Side-chain changes in a minibinder against a redoxin domain-containing protein

The target is a redoxin domain-containing protein with the sequence: MSPKMHPGAKFPDVEVPQLGGGMLRLGKGRNGHDWQLVIVYRGKHCPVCTGYLKDLNAILPELNEIGIDLVAVSADAHDLAAEQIGEVAPDFDVGYDLSIPDMQALGLYITPPNDRMPVERPFAEPGMFVVNETGHVKMIDIANVPFLRPGVEWLVRGLKFVKGQTEPFPVTGSFGV

The starting minibinder, 70 residues long, has the sequence: HRIDPAELSPRERAAFLFFYGRAKAEYLAAKERLAATSEDDPDYEAVYADFSDKMDIYDQYALWYYEYFQ

Predicted starting complex, target first:
């Protein structure tokens, strides 16, 4: 039984290889951005995911303007990740080789290879995590299909509202945590 | 390999957890080596291949652990 990721939790210690070299730490803002939006996507076999990554790239300047770093990650090995991301040509950094234990630590749904999806590895279904300046989870969206993701314009409006508050916006959904 | 959790002896359980821990340690060591290796390094391809192999082994143990112990 996988533990549920809960709002207000400390984001797990997850680090993956980054396309272009080096390692990418998930859940910690970079380059002067104090928050991080972490997007977990299915991988190369998912054309819907490719479209969503392009949509994210279009809103990246608005995210950066409000101090939010954007990263994306999948379970794909290097060459598959590079092929898909070459099509997107994003201005945000992308990690690859997300391990099963890391998917489990994030509370993601995991789909094994099957006849309909003859991928090399089990892969994570979509996830979104907004992590604040102290490394705690502010917003969560976990789905089992690529069609259940926030529209990027709606997401940006929500992030502007939440991060723009004079007083810190409270963590919601915390009953029983 | 898959084992019915209801049929694991204490010795079999201990052996599994030992090899799972070893797979994790080898994966983490390979990950550190990858992190320390430039993509321009002539050894990069070999370092990445080792990391990928260790990750696949660790992932397999994680799936078995999830199915049998949690």
């Amino acid at each position: 039984m996988s533990p549920k990721m809960h709002p207000g939790a400390k984001f797990p210690d997850v680090e993956v290889p980054q396309l272009g070299g080096g390692m990418l730490r998930l859940g910690k803002g970079r380059n002067g951005h104090d928050w991080q939006l972490v997007i977990v996507y299915r991988g190369k076999h998912c054309p819907v995911c490719t479209g969503y990554l392009k949509d994210l790239n279009a809103i990246l300047p608005e995210l950066n303007e409000i101090g939010i770093d954007l990263v994306a990650v999948s379970a794909d090995a290097h060459d598959l990740a590079a092929e898909q991301i070459g099509e997107v040509a994003p201005d945000f950094d992308v990690g690859y080789d997300l391990s099963i234990p890391d998917m489990q630590a994030l509370g993601l749904y995991i789909t094994p290879p099957n006849d309909r999806m003859p991928v090399e590895r089990p892969f994570a279904e979509p996830g979104m995590f907004v992590v604040n300046e102290t490394g705690h989870v502010k917003m969560i969206d976990i789905a089992n299909v690529p069609f259940l993701r926030p529209g990027v314009e709606w997401l940006v409006r929500g992030l502007k509202f939440v991060k723009g508050q004079t007083e810190p916006f409270p963590v919601t959904g915390s009953f029983g945590v | 390999h898959r084992i019915d959790p209801a049929e694991l002896s204490p010795r079999e359980r201990a052996a599994f957890l030992f090899f799972y821990g070893r797979a994790k340690a080898e994966y983490l060591a390979a990950k550190e080596r990858l992190a320390a290796t430039s993509e321009d390094d002539p050894d990069y391809e070999a370092v990445y291949a080792d990391f990928s192999d260790k990750m696949d082994i660790y992932d397999q143990y994680a799936l078995w652990y999830y199915e049998y112990f949690q």

All structures and binding outcomes described here are a model's predictions, computed rather than measured.

The first design carries D59V+A62W, both in the binder's second helix. D59 lies against target S99 and I100 and hydrogen-bonds to the I100 backbone, while A62 touches target I100 and P101. The pair is predicted to impair binding severely. The variant cannot be placed reliably on the target, so its contacts are unknown. Valine cannot make the side-chain hydrogen bond, and tryptophan may be too large for the alanine's space, so either could be responsible.

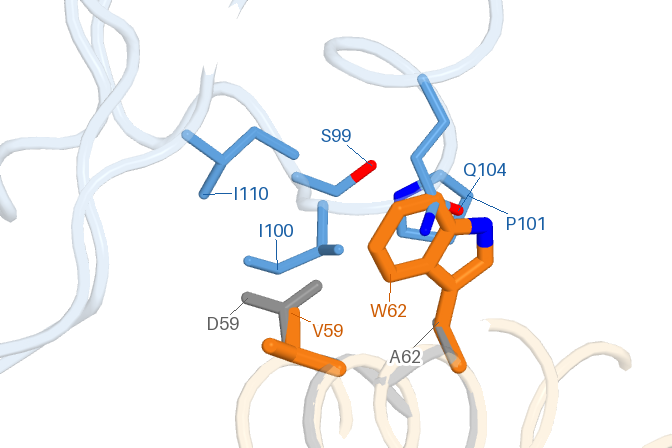
D59V+A62W laid onto the starting pose near target S99, I100, P101 and Q104, with old side chains in gray, new ones in orange and target residues in blue. These views use one predicted model apiece and draw its polar contacts as dashes; a bond that most other predictions lack is treated as absent in the text.

The next design, M55Y+D56W, alters the preceding turn of the helix. M55 rests on target D97, S99 and R121, and D56 forms a salt bridge with the same arginine. This design scores far below the starting sequence and yields no trustworthy complex. Plausibly, two large aromatic rings crowd the site just as the charge pairing is removed, though the two effects cannot be separated.

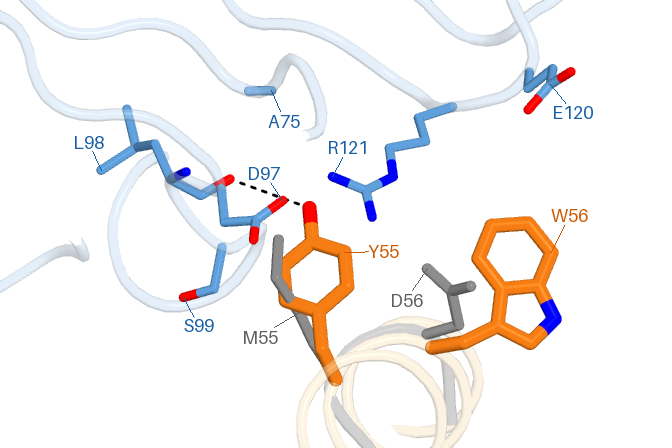
M55Y+D56W with target D97, S99, E120 and R121.

M55Q+D59M replaces both the methionine that covers target D97, S99 and R121 and the aspartate that bonds to the backbone of target I100. The result is expected to be a much weaker binder, again without a dependable binding geometry. The mutations put a polar amide where a nonpolar chain packs and a nonpolar chain where a polar group bonds, and either mismatch might explain the loss.

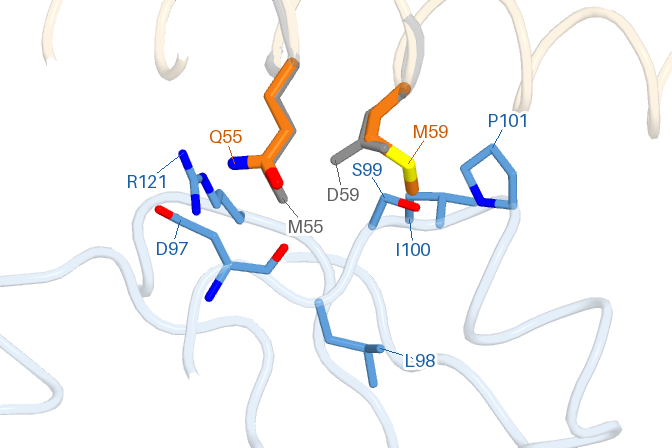
M55Q+D59M laid onto the starting pose, beside target D97, S99, I100 and R121.

Y66F removes the hydroxyl from a tyrosine near the end of the second helix that touches target M1. It scores about level with the starting design, which remains the running best. The phenylalanine contacts target M1 and S2, while binder M55 slips away from target R121. The hydroxyl appears to contribute little.

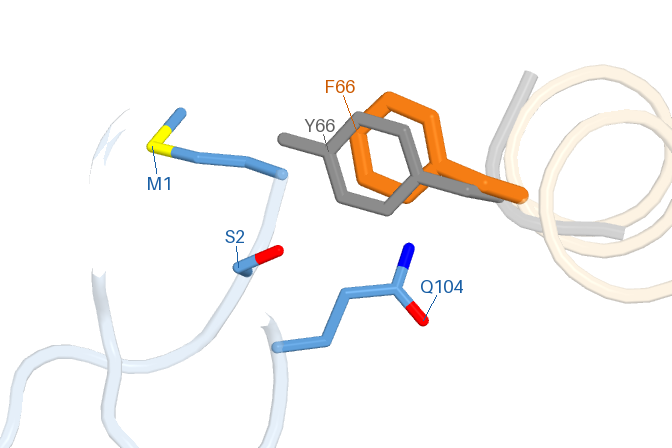
Y66F with target M1, S2 and Q104.

Y66I exchanges the same tyrosine, with its contact to target M1, for a smaller, branched side chain. This mutation is expected to help, and the design becomes the running best. I66 lies against Q104 in a target helix instead of M1, and binder L63 gains a contact with target P122. Farther away, binder L34 loosens from target P17, binder E39 leaves target G20, and binder Y48 loses its hydrogen bond to the backbone of target H78. A compact aliphatic group may let this end of the helix settle better, although such mixed contact changes do not fully explain the gain.

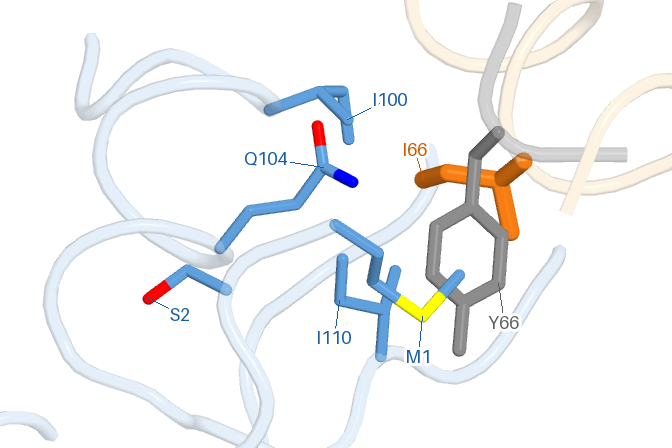
Y66I with target M1, S2, I100 and Q104.

On the I66 background, A62G deletes the methyl group that sits against target I100 and P101. The design scores below the running best. The glycine backbone hydrogen-bonds to target Q104, and the three contacts lost with Y66I return, but these evidently do not compensate. The cost may come from losing a small hydrophobic contact, or from glycine's low tendency to form a helix.

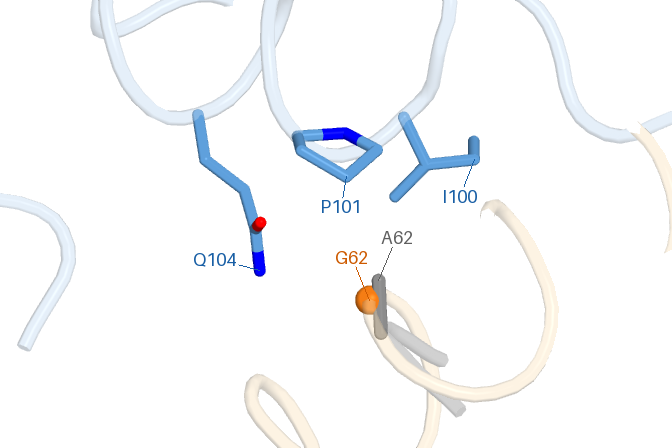
A62G with target I100, P101 and Q104.

D59E adds one methylene to the aspartate that touches target S99 and I100 and bonds to the I100 backbone. Conservative as it looks, the mutation is expected to hurt badly, and no reliable complex emerges. Because the charge is unchanged, the likely problem is reach. A backbone group has little freedom to move, and the longer side chain may be unable to meet it without displacing the binder's helix.

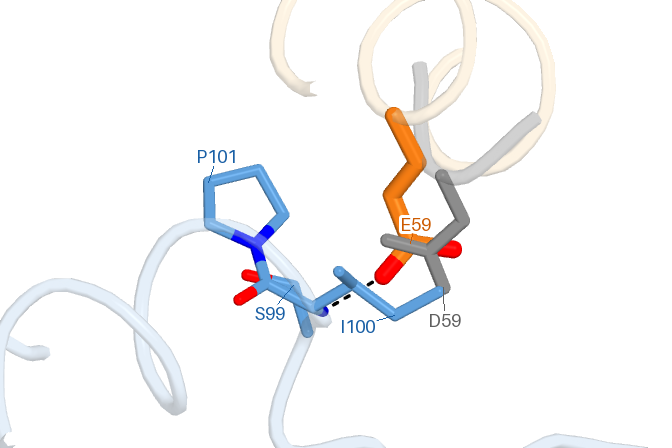
D59E with target S99, I100 and P101.

L34F lies in the binder's first helix, where the leucine now only grazes target P17. It is predicted to improve binding and is carried forward with Y66I. The phenylalanine packs against P17, and binder Y48 regains its hydrogen bond to the backbone of target H78 along with packing on target H78 and D97. Aromatic rings pair well with proline, and the larger side chain probably closes a gap that leucine leaves open.

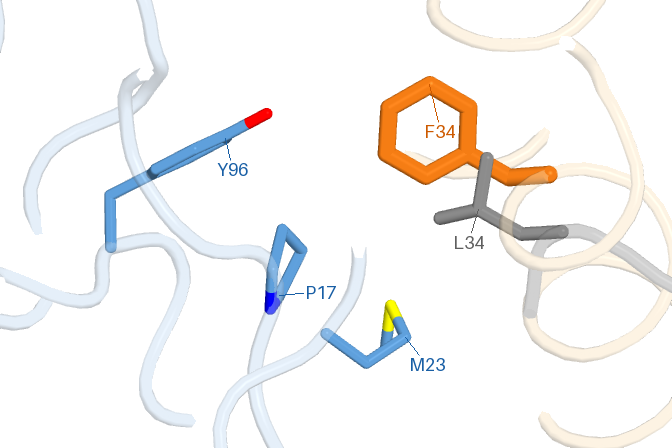
L34F with target P17, M23 and Y96.

F51Y+A62G combines two mutations in the second helix. F51 contacts target P17 and D97, and A62 contacts target I100 and P101. Predicted binding is essentially unchanged, and neither mutation is kept. Y51 retains the phenylalanine's partners, whereas G62 hardly reaches the target. New packing appears between binder Y20 and target P101, binder K31 and target E15, and binder Y65 and target Q104. Meanwhile binder E39 loses its hydrogen bond to target G21, and binder Y48 loses its hold on target H78. These shifts may offset one another, which suggests that the cost of glycine at position 62 depends on the surrounding sequence.

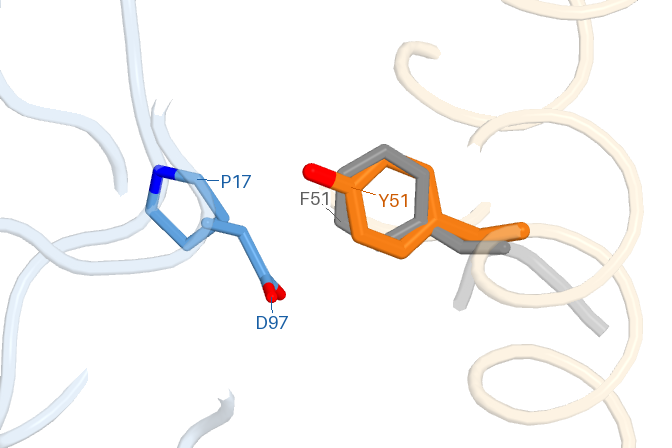
The F51Y mutation of F51Y+A62G, with target P17 and D97.

F34L+L63K restores leucine in place of the ring on target P17 and introduces lysine where L63 touches target I100 and P122. The design scores far below the running best and has no credible placement on the target. Since earlier designs with L34 do form a modelled complex, suspicion falls mainly on the lysine, which would bring a charge onto a nonpolar patch. L63K is not tested alone, however, and the reversion probably adds to the loss.

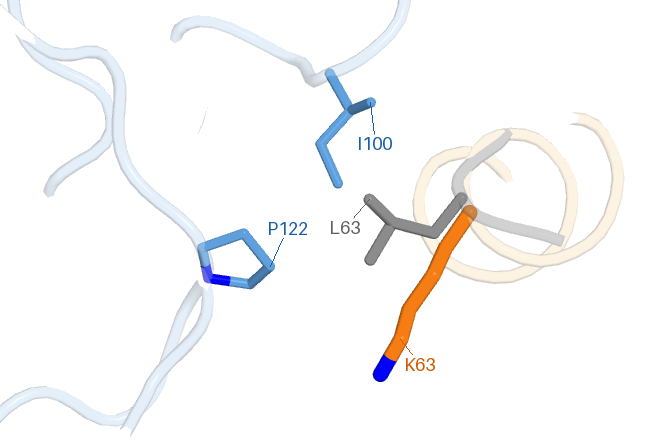
The L63K mutation of F34L+L63K, with target I100 and P122.

In D56M+Y58I, the residues replaced are the aspartate paired with target R121 and the tyrosine resting on target P101. This variant is expected to be a far weaker binder, and its modelled position is too uncertain for contacts to be read. Methionine cannot form the salt bridge, and isoleucine offers the proline no flat ring, so both may contribute. As with M55Y+D56W, the loss of D56 accompanies a steep fall without being isolated as its cause.

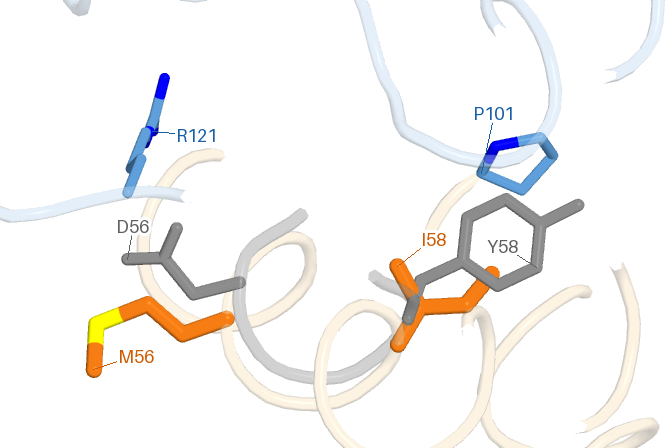
D56M+Y58I laid onto the pose of the running best, with target P101 and R121.

F51Y is then made alone, adding a hydroxyl to the ring that lies on target P17 and D97. The design scores on a par with the running best, which keeps its phenylalanine. The tyrosine touches the same two residues and gains no hydrogen bond to the target. The ring seems to do the work here, with the hydroxyl merely tolerated.

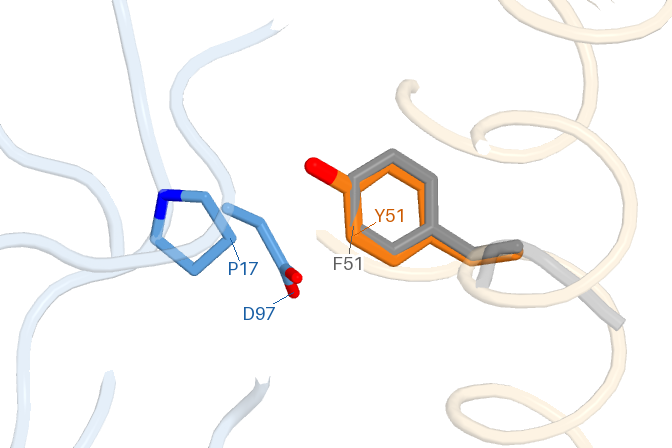
F51Y with target P17 and D97.

Y44W enlarges a residue early in the second helix, where tyrosine makes only glancing contact with target Y96. The variant is expected to be a stronger binder and becomes the running best, with W44 joining F34 and I66. The tryptophan lies against target H78, and binder E39 recovers its contact with target G20. The broader indole probably reaches a histidine surface that tyrosine leaves uncovered.

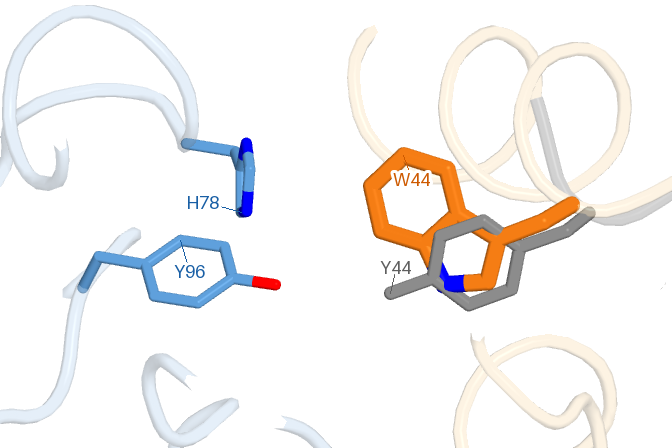
Y44W with target H78 and Y96.

F34W+M55R changes one position in each helix. F34 sits on target P17, and M55 spans target D97, S99 and R121. Together the mutations are predicted to impair binding greatly, even though the modelled complex shows new polar contacts. W34 stays on P17 and hydrogen-bonds to target Y96, R55 forms a salt bridge with target D97, and binder D59 forms another with target R121. However, R55 also lies close to the like charge of R121, and the binder's loop residue E39 loses its contacts with target G20 and G21. Charge repulsion, displacement of the loop by the bulkier ring, or both may outweigh the added bonds.

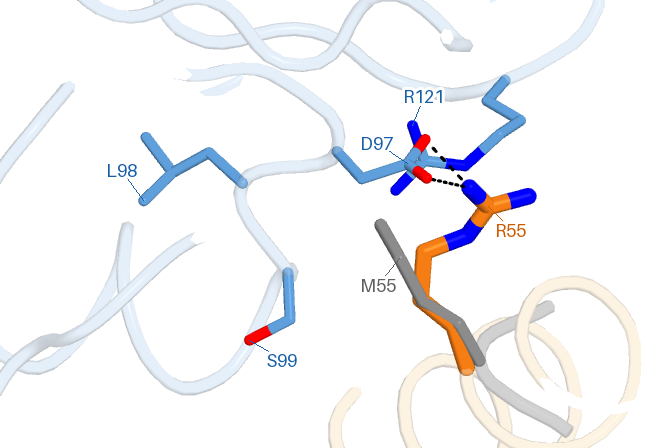
The M55R mutation of F34W+M55R, with target D97, L98, S99 and R121.

M55L+D59N changes the same methionine, on target D97, S99 and R121, together with the aspartate that touches target S99 and bonds to the backbone of target I100. The design scores above the running best, and both mutations are kept. L55 packs on D97 and S99 but no longer on R121. N59 gives up S99 while preserving both the packing and the backbone hydrogen bond at I100, so a negative charge is apparently unnecessary there. Asparagine has the reach of aspartate and may be cheaper to bury, while leucine stays nonpolar and suits a helix. Neither mutation can be credited separately.

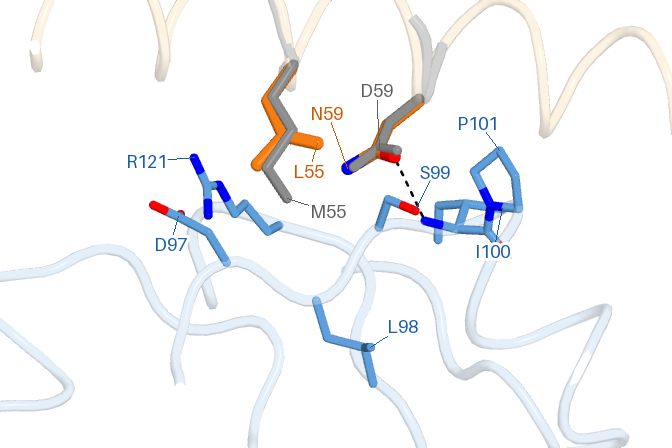
M55L+D59N with target D97, S99, I100 and R121.

The best design overall therefore carries L34F+Y44W+M55L+D59N+Y66I. It is expected to be a much stronger binder than the starting design, and its interface is modelled with confidence.

Its sequence is: HRIDPAELSPRERAAFLFFYGRAKAEYLAAKERFAATSEDDPDWEAVYADFSDKLDIYNQYALWYIEYFQ

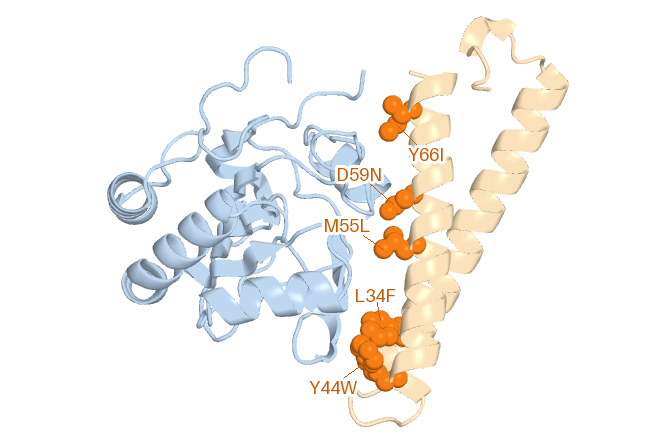
The whole final complex, with the target in pale blue, the binder in pale orange and the side chains that differ from the start as orange spheres.

The predictions favor a binder whose second helix fits closely along target D97 to P101. Binder position 59 appears to need a short polar side chain, asparagine or aspartate, that can bond to the backbone of target I100. Position 55 does best with a medium-sized nonpolar residue, leucine or methionine. Around these, the best design keeps binder S52 and D56 as polar partners for target R121, binder Y58 on target P101, and binder A62 and L63 against target I100. Support for D56, Y58 and L63 comes only from paired mutations, and S52 is never varied. At the end of the helix, isoleucine is preferred to an aromatic ring at binder position 66, where it meets target Q104, to which binder Q70 also hydrogen-bonds.

Across the rest of the site, the predictions favor aromatic side chains: phenylalanine at binder position 34 on target P17, tryptophan at 44 on target H78, and either phenylalanine or tyrosine at 51 on target P17 and D97. Binder Y48 bonds to target H78 and D97, while binder K31, A35 and E39 engage the target between E15 and M23, though none of these four is tested by mutation. The clearest things to avoid are the longer glutamate at binder position 59 and, less consistently, glycine at 62. Paired mutations also argue, with less certainty, against nonpolar residues at 59, aromatic, polar or positive residues at 55, loss of the acid at 56 or the ring at 58, lysine at 63, and tryptophan at 34 or 62.